A lysine stands at the centre of this site, on a short loop that links a helix to a strand. It belongs to the target, a putative pre-16S rRNA nuclease from Pseudomonadota, and the binder is a nanobody. Every structure and outcome here is computed by comparing modelled complexes, and none is measured.

The target: MSLAAVPHLTAGLQTFLAFDFGLQRTGVATGNVLTRTATPQATIAATGDARLKAIELRIREWQPDALVVGIPFHPDGASHENTRRAQKFSRQLRARFGLKVFEVDERYSTTEALAGGAADADAASACIILEQFLRSLP

The starting nanobody: QVQLVESGGGLVQAGGSLRLSCAASGFSISNLYAAWYRQAPGKEREWVAAITGYRGTTKYADSVKGRFTISRDNAKNTVYLQMNSLKPEDTAVYYCYVQYPGDYWGQGTQVTVSA

Backbone model:
Amino acid sequence: MSLAAVPHLTAGLQTFLAFDFGLQRTGVATGNVLTRTATPQATIAATGDARLKAIELRIREWQPDALVVGIPFHPDGASHENTRRAQKFSRQLRARFGLKVFEVDERYSTTEALAGGAADADAASACIILEQFLRSLP
Amino acid sequence: QVQLVESGGGLVQAGGSLRLSCAASGFSISNLYAAWYRQAPGKEREWVAAITGYRGTTKYADSVKGRFTISRDNAKNTVYLQMNSLKPEDTAVYYCYVQYPGDYWGQGTQVTVSA
Repeated sequence: MSLAAVPHLTAGLQTFLAFDFGLQRTGVATGNVLTRTATPQATIAATGDARLKAIELRIREWQPDALVVGIPFHPDGASHENTRRAQKFSRQLRARFGLKVFEVDERYSTTEALAGGAADADAASACIILEQFLRSLP
Repeated sequence: QVQLVESGGGLVQAGGSLRLSCAASGFSISNLYAAWYRQAPGKEREWVAAITGYRGTTKYADSVKGRFTISRDNAKNTVYLQMNSLKPEDTAVYYCYVQYPGDYWGQGTQVTVSA
């Protein structure tokens, strides 16, 4: 059982690394609470353990205080296969890296509206996810 | 069953010290994000301290920095919060939190700091 409200962020979590999870590619963005903006980073084109190793390198590079993962749902809020895959990815990050992982409901972002090249779209989507998260902080 | 059990709370005079323990059972806390939160009557639950699994980095809320220390003993499967130089405003129920595979909370331990 979780308590009635998600715990609020307070001082101590300032920098973030966000992910737009996909089966073949994972979009990446960095950001912080001071600017409340996200900067796109190179997309990770790896799967399985190779993906987690690539993420480890990004964590070493950026030293984020916490991670953010976008979770896609059907428009009515129902789960689908990609929902479960993104949630599993979130659990893998928690287990492997022991950083706080926040999940962002992608229904309330513009990630589905993005167009362009796949790699540019992945990084742009990660930025939108992270900016939605940053806007939700007090 | 997966459980977090806090202990070590109590009544203490201002300036005193307490050490809170959070014993985990049913899973290993090694390499996991763990944190302490607190909730005073009539207030929202607030974050106090965290220890990461990746590098063992510790972080503290400004109100407790320099006075509180979070640590982990993997052999005992336990997270600690050492609280020194306690003030009446530290009075709250203190909760242990661990995030894997989902959010786990302890039931809390009361800390009361008298003037």

Numbering is sequential along each chain, with no antibody scheme. At the start, the nanobody's Y33, Y97 and Q99 gather around that lysine, the target's K100, while CDR2 lies along the target's F97, G98 and L99. Each trial edits the nanobody and is compared with the baseline, the best design so far.

Are Y54W in CDR2 and P101D in CDR3 a predicted gain, loss or wash? A gain. The tyrosine lay against the target's E56, I59 and F97. Tryptophan keeps these contacts and the backbone hydrogen bond to F97, and also reaches R60 and L99, so its broader ring plausibly covers this partly hydrophobic patch better. D101 only grazes the target's R91 and R94, and the nanobody's backbone bond to R94 shifts from position 101 to Y100, which leaves the target's A95. The nanobody's K59 gains a hydrogen bond to the target's G12 backbone. Neither edit is tested alone, and both enter the baseline.

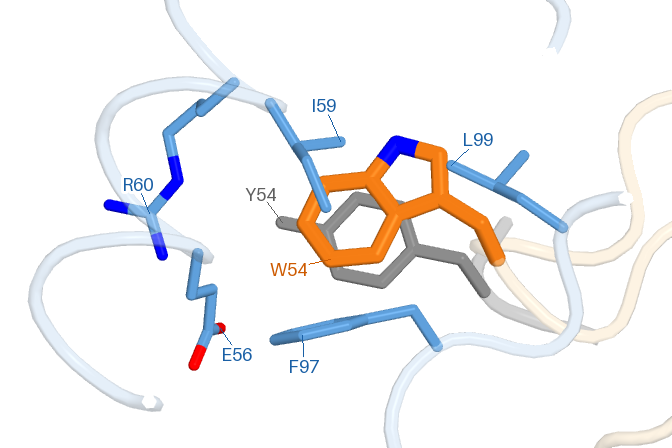
Y54W beside the target's E56, I59, R60, F97 and L99, with the old side chain gray, the new one orange and target residues blue. These views use one predicted model apiece and draw its polar contacts as dashes; some don't hold up in repeat predictions, and the text doesn't count them.

Would Y33E in CDR1, with Q99Y and D101Y in CDR3, tighten or loosen the modelled grip? Loosen it greatly, leaving no reliable pose. In the baseline, Y33 rests on the target's L99 and K100, while Q99 lies against R94 and K100 and hydrogen-bonds to the V101 backbone. Losing a ring at 33 and adding bulk in CDR3 could each disturb this arrangement.

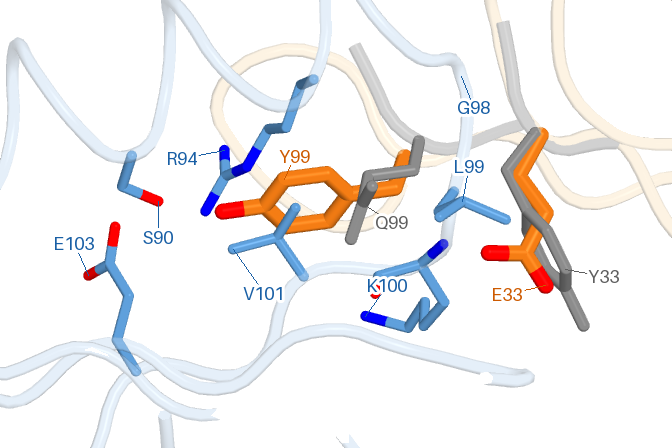
Q99Y and Y33E laid onto the earlier pose, near the target's R94, L99, K100 and V101.

Does a variant with Y33I, G53N and G102H gain or lose predicted affinity? It loses a great deal, and the model cannot place it with confidence. Isoleucine is hydrophobic but lacks the flat face that Y33 offers the target's L99 and K100. G53, in CDR2, bonds backbone to backbone with the target's G98, where a side chain may be awkward. G102, in CDR3, had no steady contact. Any of these edits could contribute.

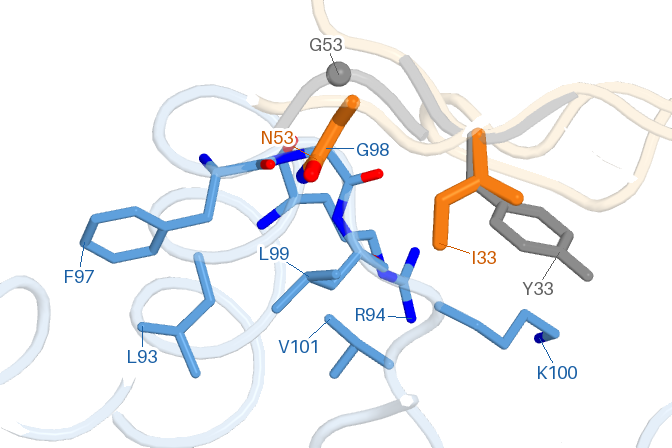
Y33I and G53N laid onto the earlier pose, near the target's F97, G98, L99 and K100.

True or false: with T52L and G53Q in CDR2, the nanobody is predicted to bind less well? True, far less well. T52 sat against the target's L99, whereas leucine meets D65, a poor partner for a hydrocarbon side chain. Q53 keeps the backbone bond to the target's G98 and packs against it, but W54 loses its backbone bond to F97, and Y33 comes off L99. The added bulk seems to push CDR2 out of position.

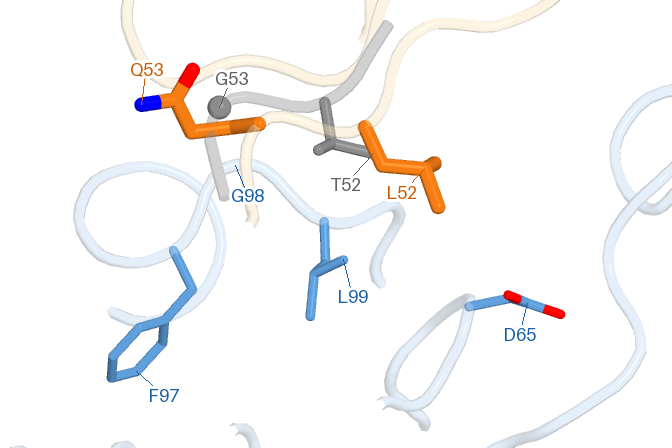
T52L and G53Q beside the target's D65, F97, G98 and L99.

Do Y33D and the CDR2 edit R55Q give a predicted gain, loss or wash? A large loss, with no dependable pose. R55 sits near the target's R60, so a neutral glutamine should relieve some repulsion. Any such benefit appears to be outweighed, perhaps because a short, charged aspartate cannot cover the target's L99 and K100 as tyrosine does.

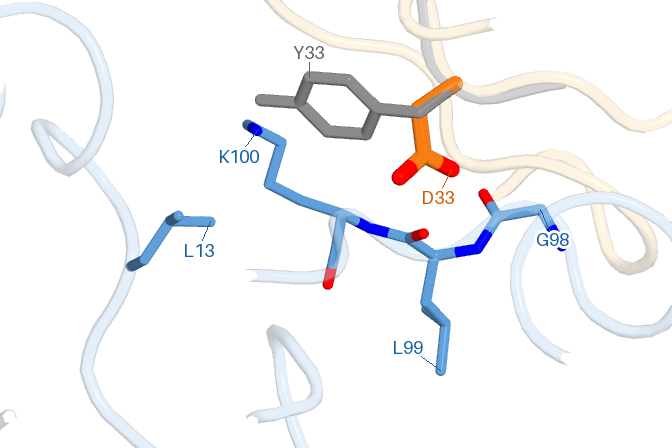
Y33D laid onto the earlier pose, near the target's L13, G98, L99 and K100.

Would Y97N and Q99M in CDR3 strengthen or weaken predicted binding? Weaken it sharply, and the binding position becomes uncertain. Y97 both leans on the target's K100 and hydrogen-bonds to it, which asparagine may be too short to do. Methionine approximates the size of Q99 but lacks its amide, the likely partner for the target's V101 backbone.

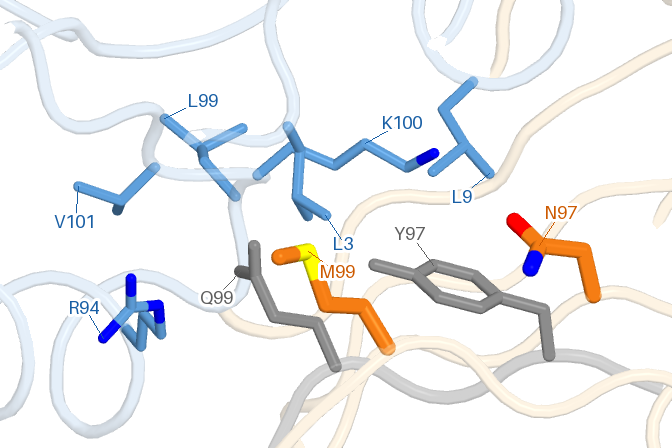
Q99M and Y97N with the target's L9, R94, K100 and V101.

Does N31Y in CDR1 raise or lower predicted affinity? It lowers it greatly, and no convincing pose remains. N31 only brushes the target's R94, A95 and G98, so the lost contacts explain little. This edit comes alone, and a reasonable inference is that a large ring fits poorly beside the end of the target's helix.

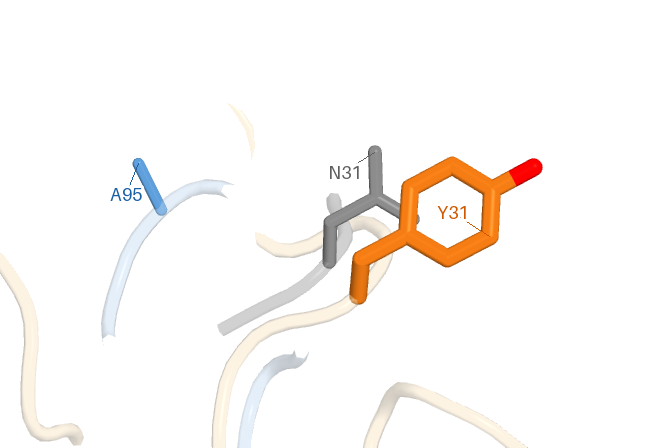
N31Y beside the target's A95.

True or false: T52N in CDR2 leaves the nanobody with weaker predicted binding? False; it is predicted to bind far better, and N52 joins the baseline. Asparagine rests on the target's L99 just as threonine did, and the nanobody's Y33 even loses its contact with L99. The contacts do not explain the gain. The small amide may favor a suitable loop shape, but that is conjecture.

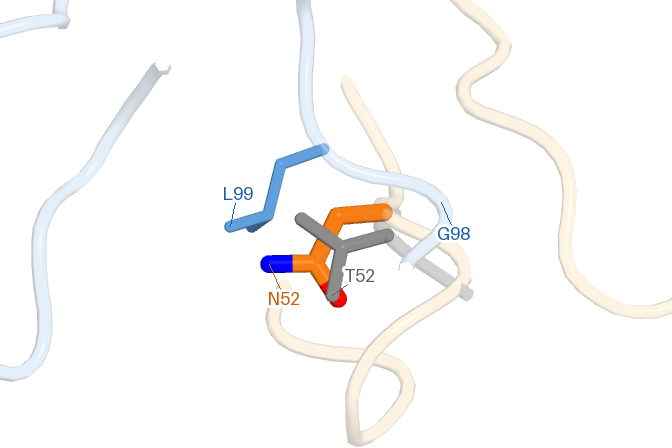
T52N beside the target's G98 and L99.

What about N31G with the CDR3 edits Y100A and G102S: a predicted gain, loss or wash? A gain, and all are carried forward. G31 skims the target's R94, A95 and G98 as asparagine did, and S102, like the glycine before it, grazes R94. Y100 by now has only slight contact with R94, whereas A100 makes a backbone hydrogen bond to it. Y33 also returns to the target's L99. Trimming side chains may let the loops settle closer, though the credit is shared.

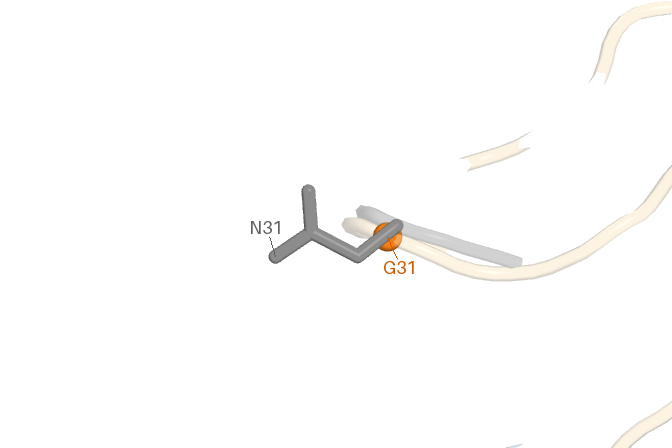
N31G, with no target residue close enough to be drawn.

Would Q99D in CDR3 tighten or loosen the modelled grip? Neither, most likely, so the baseline keeps Q99. Aspartate preserves the packing on the target's R94 and K100 and the hydrogen bond to the V101 backbone, and adds salt bridges to R94 and K100. The nanobody's D103 also pairs with K100 and its D101 meets the target's R91, while Y33 slips off L99. The new charge pairs may only repay the cost of stripping water from them.

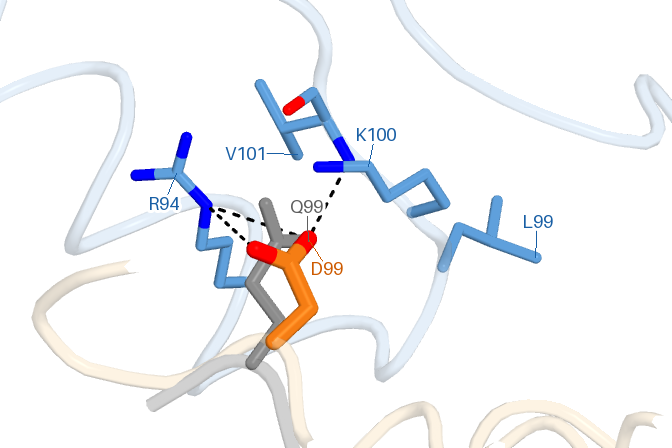
Q99D beside the target's R94, L99, K100 and V101.

Does a variant with N52G and Y97R gain or lose predicted affinity? It loses heavily and finds no trustworthy pose. Glycine removes the side chain that lay on the target's L99. Arginine puts a positive charge where tyrosine held the target's positively charged K100. Either change could be responsible.

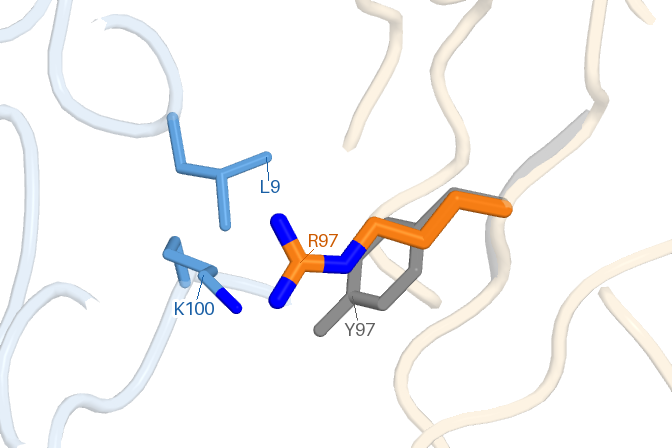
Y97R laid onto the earlier pose, near the target's L9 and K100.

True or false: with Y97D, Q99Y and D101Y, predicted binding falls below the baseline? True, far below, with no well-defined placement. Aspartate could in principle pair with the target's K100, but it gives up the ring that lay against that lysine. The tyrosines at 99 and 101 may also crowd the region around the target's R91, R94 and V101. Both appeared in an earlier unfavorable combination, so Y97D cannot be blamed alone.

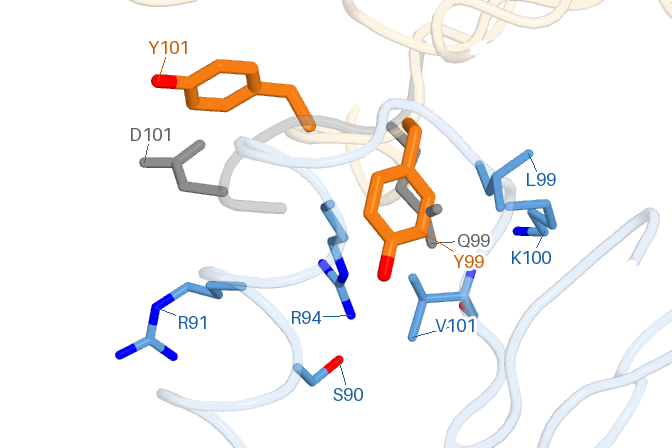
Q99Y and D101Y laid onto the earlier pose, near the target's R91, R94, K100 and V101.

Are N52T, W54F and A100D a predicted gain, loss or wash? A large loss, and the model settles on no firm pose. N52T reverses the edit that helped on its own, making it a natural suspect. Phenylalanine also offers less surface than tryptophan to the patch around the target's I59 and F97. Aspartate might attract the target's R94, but A100 already bonds to it through the backbone.

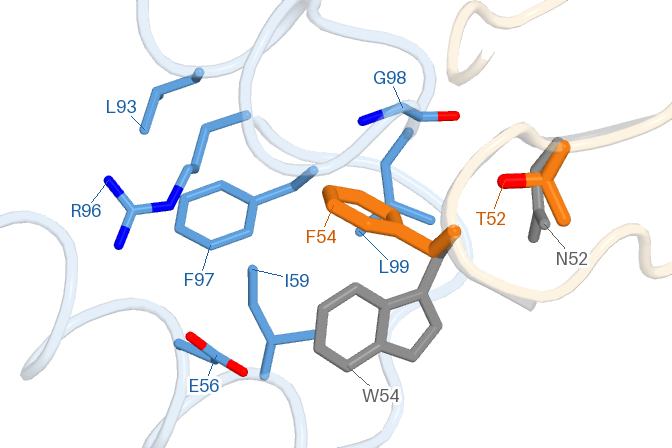
W54F and N52T laid onto the earlier pose, near the target's E56, I59, F97 and L99.

Would G31N and L32P in CDR1 strengthen or weaken predicted binding? Probably neither, and the baseline stays. N31 hydrogen-bonds to the backbone of the target's A95, which glycine only brushed. Proline keeps a light touch on G98 but drops leucine's faint contacts with R94 and A95. The nanobody's D101 gains a backbone bond to R94, while Y33 leaves L99. These small shifts may cancel.

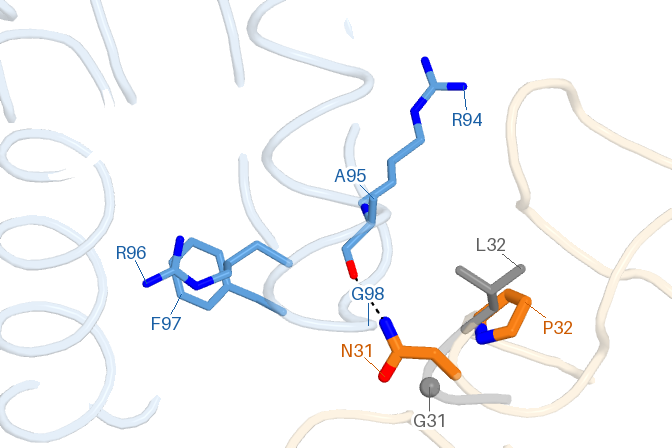
G31N and L32P beside the target's R94, A95 and G98.

Do Y33M and S102T raise or lower predicted affinity? They lower it greatly. Methionine still lies against the target's L99 and K100, and threonine grazes R94 as serine did. The nanobody's K59 loses its hydrogen bond to the target's G12 backbone, which hardly explains so large a drop. A flexible chain may be a poor substitute for a rigid ring, though S102T could contribute.

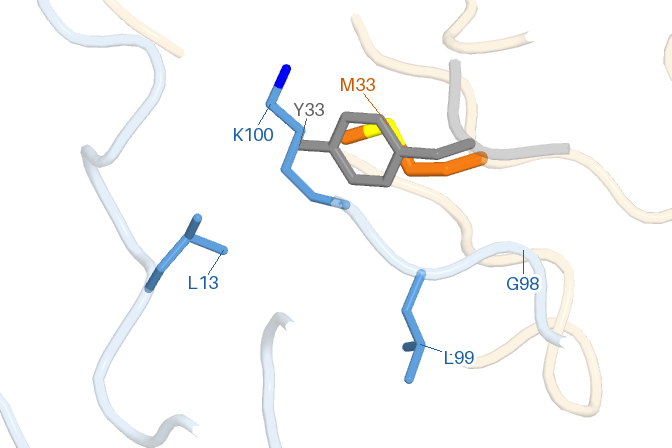
Y33M beside the target's L13, G98, L99 and K100.

The best design overall carries N31G, T52N, Y54W, Y100A, P101D and G102S. It is predicted to bind far better than the starting nanobody, with a confidently modelled interface.

Its sequence: QVQLVESGGGLVQAGGSLRLSCAASGFSISGLYAAWYRQAPGKEREWVAAINGWRGTTKYADSVKGRFTISRDNAKNTVYLQMNSLKPEDTAVYYCYVQADSDYWGQGTQVTVSA

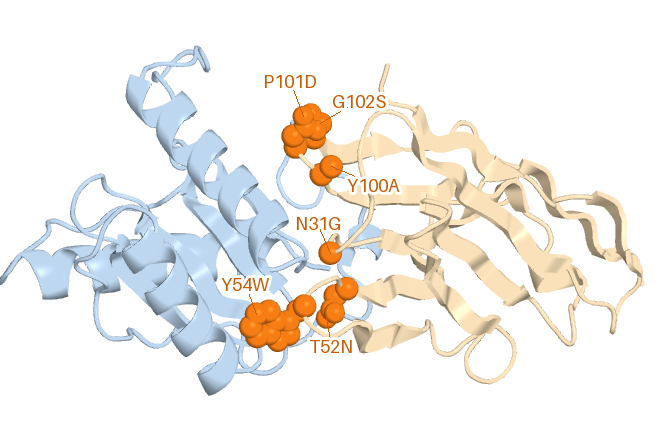
The whole final complex, with the target pale blue, the nanobody pale orange and side chains that differ from the start as orange spheres.

What does this target want from a binder? The predictions favor tyrosines at nanobody positions 33 and 97 against the target's K100, and glutamine or aspartate at 99, bonding to the V101 backbone. In CDR2 they favor asparagine at 52 on the target's L99, the clearest single improvement, then glycine at 53 against G98 and tryptophan at 54 over the patch around I59 and F97. Small residues suit 31, 100 and 102, near the target's R94. The unedited framework contributes too, with Y37 and W105 on the target's L9 and W47 on A11 and G12, while K59 in CDR2 pairs with the target's D65.

The predictions disfavor tyrosine at 31 and every variant that replaces Y33 or Y97, adds a side chain at 53 or puts tyrosines at 99 and 101, although only the first is tested alone. Extra salt bridges to the target's R94 and K100 bring no clear predicted benefit.